Client: The target is single-stranded DNA-binding protein from Sphingobium.

Target sequence: MTACINKVSVLGFLGEDPKSADMQGGGTVVRLRVATTEHWTAAGGERKQATEWHSVVIYNEALGKRAMSYLRKGSAVYVEGPLRYRKYTGRDQIERTASEIVVPKFGGDLKLMDKRQDDAARQEVSGRNRAAGERSDLDDEVPF

Starting minibinder: SRAERIVRRFARELRETLENGSDDDAIALGALYLSAVWNNIPDEDEAYEIMYAIREAFYAISDEFDALRKAAQ

In silico complex, binder last:
Amino acid sequence: MTACINKVSVLGFLGEDPKSADMQGGGTVVRLRVATTEHWTAAGGERKQATEWHSVVIYNEALGKRAMSYLRKGSAVYVEGPLRYRKYTGRDQIERTASEIVVPKFGGDLKLMDKRQDDAARQEVSGRNRAAGERSDLDDEVPF
Amino acid sequence: SRAERIVRRFARELRETLENGSDDDAIALGALYLSAVWNNIPDEDEAYEIMYAIREAFYAISDEFDALRKAAQ
């Protein structure tokens, strides 16, 4: 049993079509850009939201192929895997650090949200229903 | 149905966003609806139905705007 845990899970919305790139030594890697948006009511009653963008790198070839075949800008996706940091030098010659969620060849997960059964079983999100949504009048009470 | 009403509202707001804002704003709107559905629709079957319909609406409307923009070029 390991003493360390490195796992991030994200359920989000793709910001662009998946992109593939060739790796040295053969094979391909697939990259996703995934958005998550939170919303809340601030102390003064103002409604607020914040969107975070996540970079996903898929080394699992089968999952990468599925992503390229079935995902596009606007798809909902569940991603699970280790968080990794990568340094790179920008055009301005300044070193920067980027974070990535990695779907490795073994471990991790990628699920398309059009598969209700498996996605529900893998869903560990404690998605509490904050606004007990019993509203049925028209479309004015999306609970955010 | 509730699913139809939510998707209709999403579609309306998405069109306004694509007319006036960026693609990133449109994606942020989609992520907002995903979050709202997942956190506030307790029946998982219904939540997945709505999320699937949101995806389909996003595809259809985004393709429509891409075609309009291409035709205007």

Consultant: Every structure and every verdict on binding here comes from a computed prediction, not a measurement.

Client: What does L34->F do in the binder's second helix?

Consultant: It is predicted to be deleterious, so the starting design remains the running best. Leucine rests against the target's strands at L11, G12 and A76. Phenylalanine keeps A76 but trades the other two for F13, and the binder shifts. The ring may be too bulky here, and new contacts elsewhere, such as binder M51 with target L11, do not compensate.

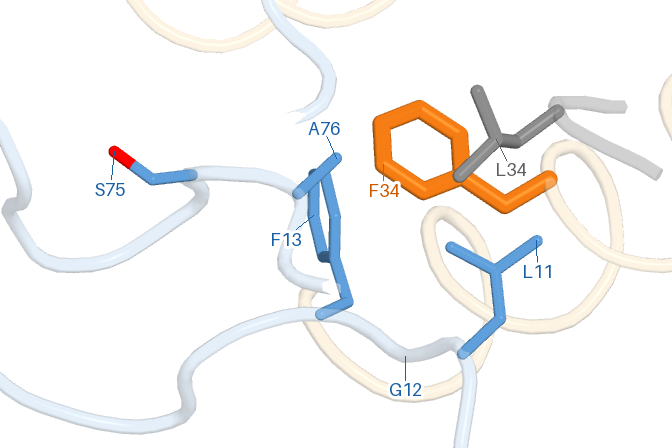
Binder edit L34->F, with the old side chain in gray, the new one in orange and target L11, G12, F13 and A76 in blue. Dashes in these pictures mark polar contacts in a single prediction; the text counts only contacts that most of the models share.

Client: What about Y59->R, in the third helix?

Consultant: It is predicted to be beneficial, and this design becomes the running best. Tyrosine lies against target R72 and G74 and hydrogen-bonds to S75. Arginine keeps the R72 contact and the hydrogen bond, but brings two positive charges close together, so its own contacts hardly explain the gain. New contacts elsewhere, such as binder I54 against target F13, may contribute.

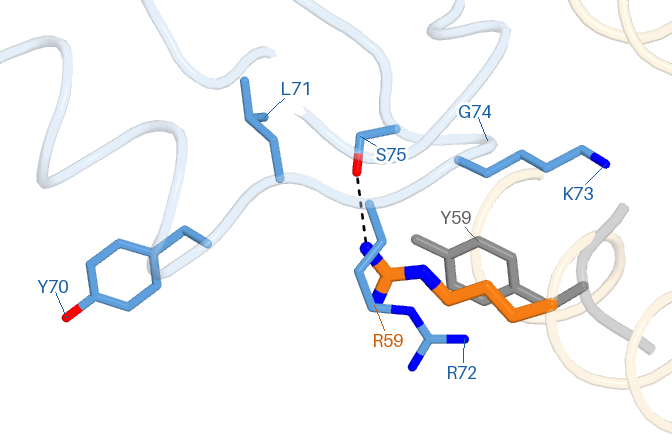
Y59->R beside target R72, G74 and S75.

Client: With R59 kept, how does A36->Q in the second helix fare?

Consultant: It is predicted to be neutral and is not carried forward. Alanine has no steady partner in the running best, whereas glutamine hydrogen-bonds to target H39 and touches F144. The cost of pinning down a flexible polar side chain may cancel those gains.

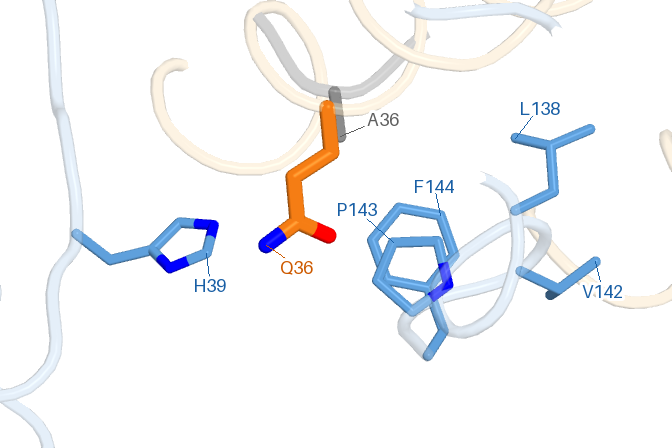
A36->Q with target H39 and F144.

Client: And N40->W, at the end of that helix?

Consultant: The computed result is about the same, so asparagine stays. It touches target L138, while tryptophan touches V142. Both belong to the target's C-terminal tail, so the large ring seems merely to exchange one tail contact for another.

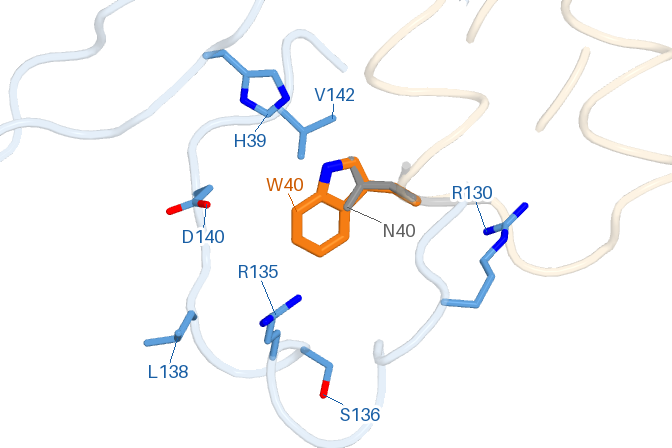
N40->W near target L138, D140 and V142.

Client: What happens with R55->Q, in the third helix?

Consultant: This design outperforms the running best in silico and replaces it. Arginine touches target S75 and forms a salt bridge with D114. Glutamine gives up the bridge, sits against S75 and A76, and hydrogen-bonds to the backbone of A76 and M113. Its shorter side chain ends in an amide that can both donate and accept hydrogen bonds, which probably suits these backbone groups.

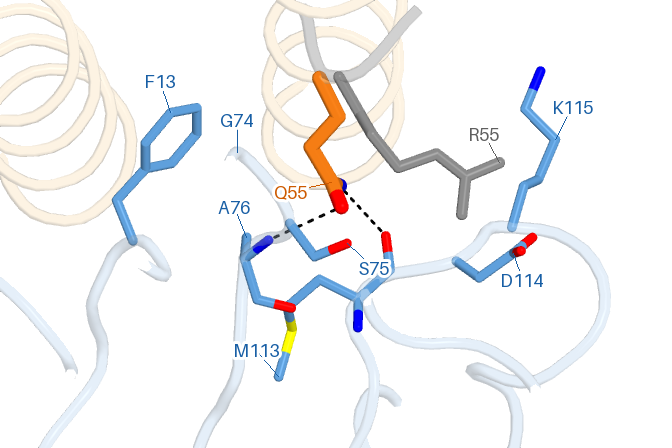
R55->Q among target S75, A76, M113 and D114.

Client: Carrying Q55 and R59, what does L32->N do in the second helix?

Consultant: It is computed to be unfavorable, and leucine stays. Leucine touches target T37, H39 and F144. Asparagine keeps T37 and hydrogen-bonds to H39 but loses F144, and neighboring binder A31 loses its contact with T37. The hydrogen bond apparently cannot repay the lost nonpolar packing.

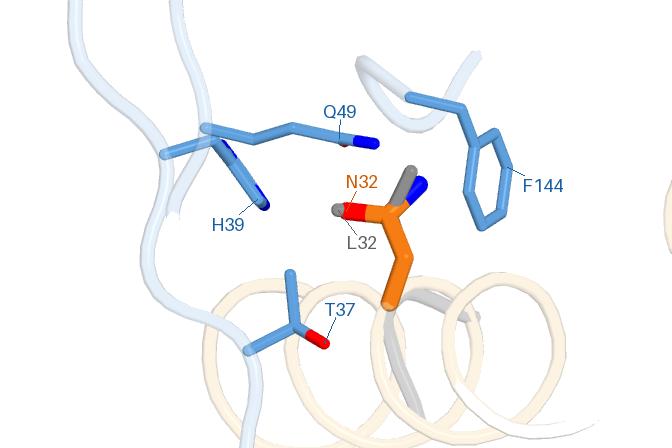
L32->N with target T37, H39 and F144.

Client: Back at the end of the second helix, what about N40->S?

Consultant: It is predicted to be neutral, leaving the running best unchanged. Asparagine now touches target P143, and the smaller serine has no lasting contact. Since tryptophan also makes little difference, this position seems to contribute little.

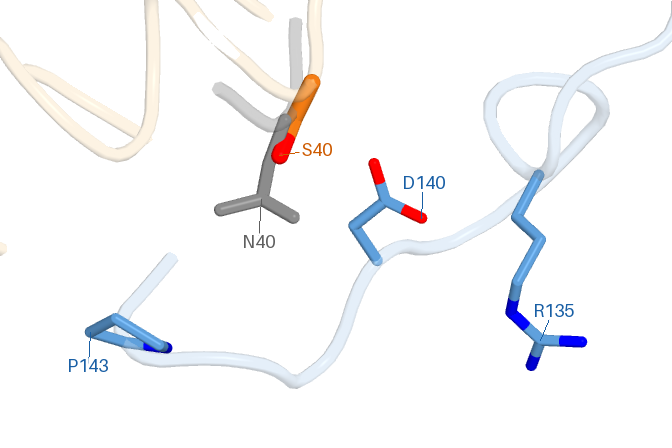
N40->S near target R135, D140 and P143.

Client: How does I41->T do, in the loop after that helix?

Consultant: It performs about equally in silico and is not kept. The isoleucine's backbone hydrogen-bonds to target R128. With threonine, the binder shifts and this residue has no steady partner, which suggests that the bond is dispensable.

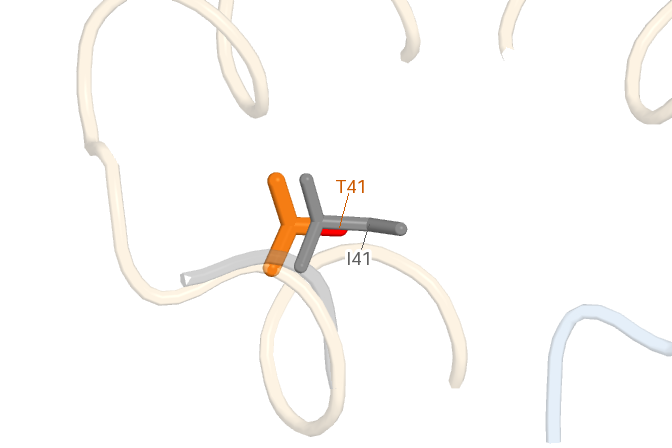
I41->T with the old binder laid onto the new pose and no target residue near enough to draw.

Client: What about L34->V, in the second helix?

Consultant: It is computed to be favorable and gives a new running best. Leucine at this stage touches target G12, F13 and A76, while valine touches L11 and F13. The binder shifts, bringing its V37 and N40 against target F144 and its I41 against P143. Given the phenylalanine result, a compact side chain may let the helix settle better on the strands, though the local fit cannot be separated from the shift.

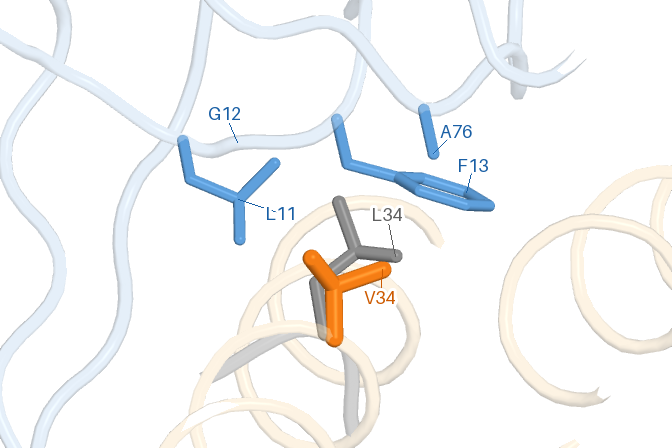
L34->V with target L11, G12, F13 and A76, the old binder laid onto the new pose.

Client: With V34, Q55 and R59 in place, what does A36->E do in the second helix?

Consultant: It is predicted to be neutral, so alanine stays. Alanine now touches target F144, whereas glutamate hydrogen-bonds to H39, as glutamine does. The pose moves, and the tail contacts just gained by binder V37, N40 and I41 disappear. Either the new contacts offset them or they are worth little.

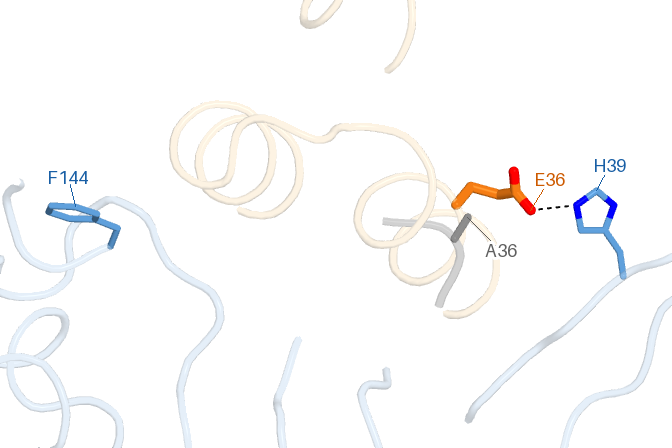
A36->E beside target H39 and F144.

Client: And V37->E, one residue along?

Consultant: That design underperforms in silico and is dropped. Valine lies against target F144, but glutamate finds no steady partner. The binder shifts, its I6 and Y33 also lose F144, and I6 loses V142. A negative charge probably sits poorly beside the aromatic end of an acidic tail.

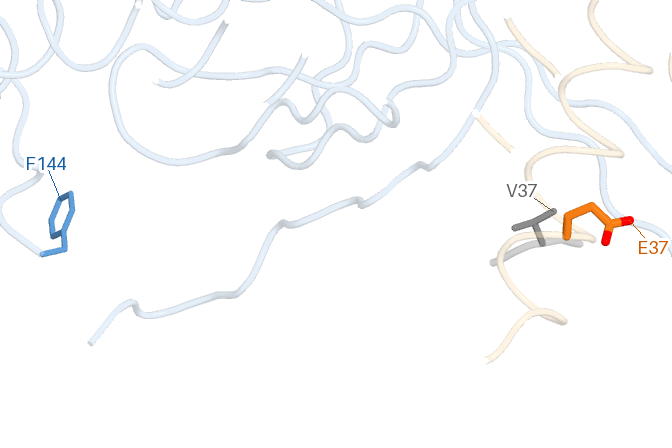
V37->E with target F144.

Client: What does R5->A do in the first helix?

Consultant: The prediction is neutral, and the running best stands. Arginine touches target D140 without a salt bridge, and alanine only grazes V142. The long charged side chain appears to add little here.

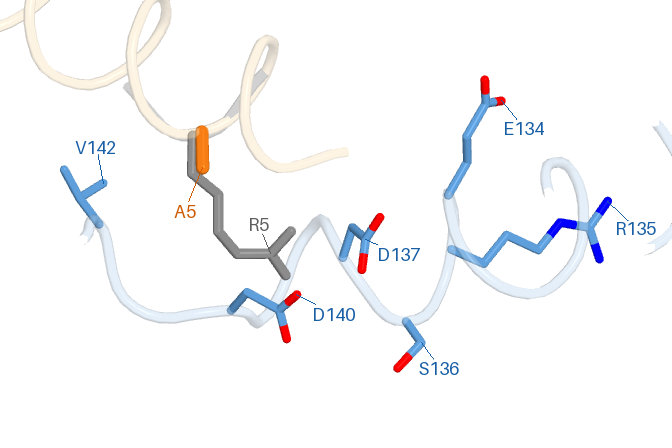
R5->A near target D140 and V142.

Client: How about A36->I, in the second helix?

Consultant: It is computed to make no real difference and is not kept. Isoleucine retains alanine's contact with target F144 and adds L138, but the pose shifts and binder I6, V37 and N40 each lose a tail contact. Amide, acidic and hydrophobic replacements thus all come out level with alanine.

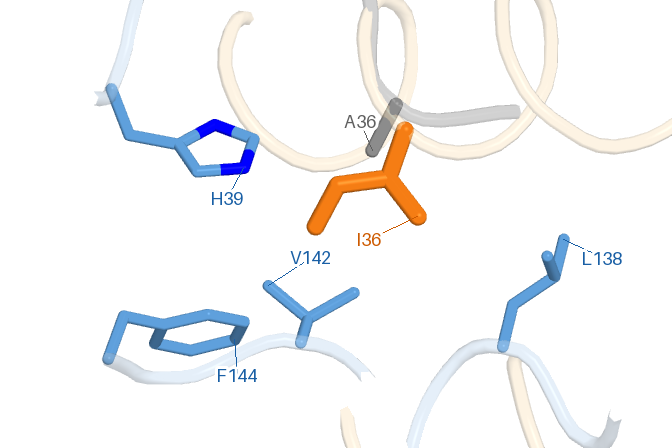
A36->I with target L138 and F144, the old binder laid onto the new pose.

Client: What happens with R9->W, in the first helix?

Consultant: It matches the running best in silico, so arginine stays. Both side chains touch target V142, and tryptophan also reaches P143. Binder S35 gains a hydrogen bond to the backbone of target T37, while binder I6 and I41 lose tail contacts. The gains and losses plausibly balance.

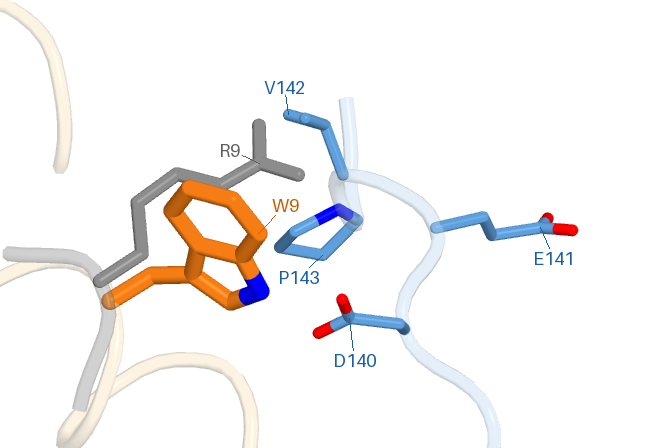
R9->W beside target V142 and P143.

Client: And R2->E, near the start of that helix?

Consultant: It is predicted to be neutral and is not adopted. Arginine touches target D140 and makes a backbone hydrogen bond with it, whereas glutamate touches L138 in a shifted pose. Other tail contacts are exchanged too, so the tail may simply rearrange around the reversed charge.

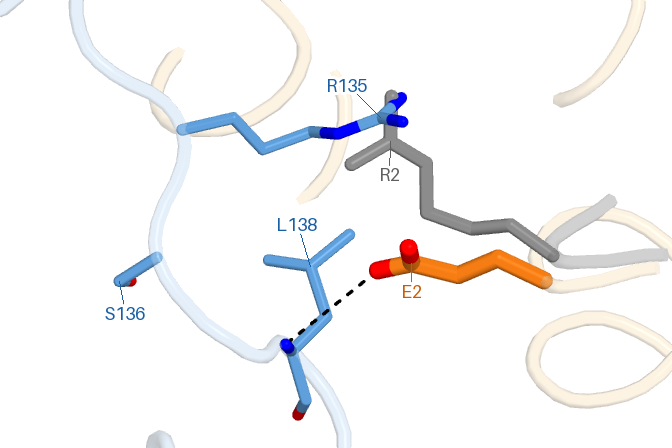
R2->E with target R135, S136 and L138, the old binder laid onto the new pose.

Client: What does V37->M do in the second helix?

Consultant: It is computed to be neutral, and valine stays. Methionine loses valine's contact with target F144 and only brushes R128. The binder shifts, and its R5 gains a salt bridge with target E141. Losing F144 at this position is therefore tolerable, suggesting that glutamate's penalty comes from its charge or the wider disruption.

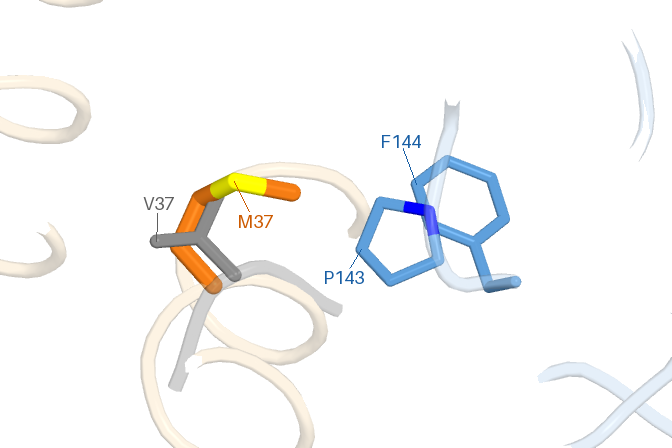
V37->M with target P143 and F144, the old binder laid onto the new pose.

Client: Which design is best overall?

Consultant: The one carrying L34->V + R55->Q + Y59->R. It far outperforms the starting design in silico, and its interface is predicted with confidence.

Final sequence: SRAERIVRRFARELRETLENGSDDDAIALGALYVSAVWNNIPDEDEAYEIMYAIQEAFRAISDEFDALRKAAQ

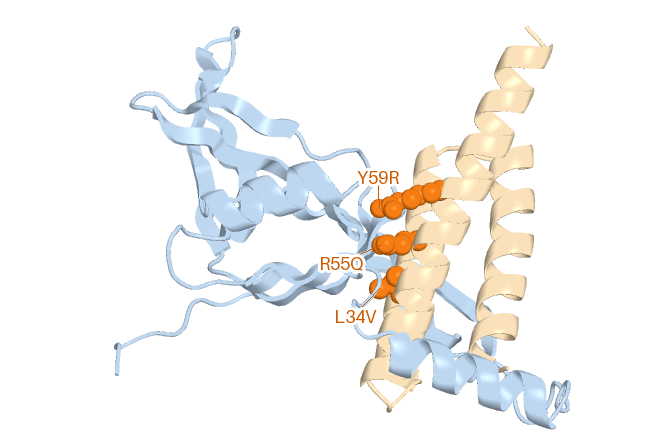
The final complex, with the target in pale blue, the binder in pale orange and the side chains of binder V34, Q55 and R59 as orange spheres.

Client: What does this target want from a binder?

Consultant: The predictions favor a largely nonpolar second helix lying on the target's strands. Binder I27, V34, I54 and F58 gather around target F13, while binder W38 and M51 cover L11. The small binder residues A28 and A31 sit against target T37. At the edge, binder D23 and D24 form salt bridges with target K73 and R33, respectively. Apart from position 34, these roles are read from the modelled structure, untested by edits.

Among the edited binder positions, the predictions favor compact valine at 34, hydrophobic leucine at 32, and glutamine at 55 to meet the backbone of target A76 and M113. They also prefer arginine at 59, which in the final model hydrogen-bonds to target S75 and the backbone of Y70, although the reason for its advantage is uncertain.

Contacts with the target's tail change readily, and the edits at binder positions 2, 5, 9, 36, 40 and 41 bring no predicted gain, even when they add a hydrogen bond. The choices to avoid, by these predictions, are a bulky ring at 34, a short polar side chain at 32 and a negative charge at 37.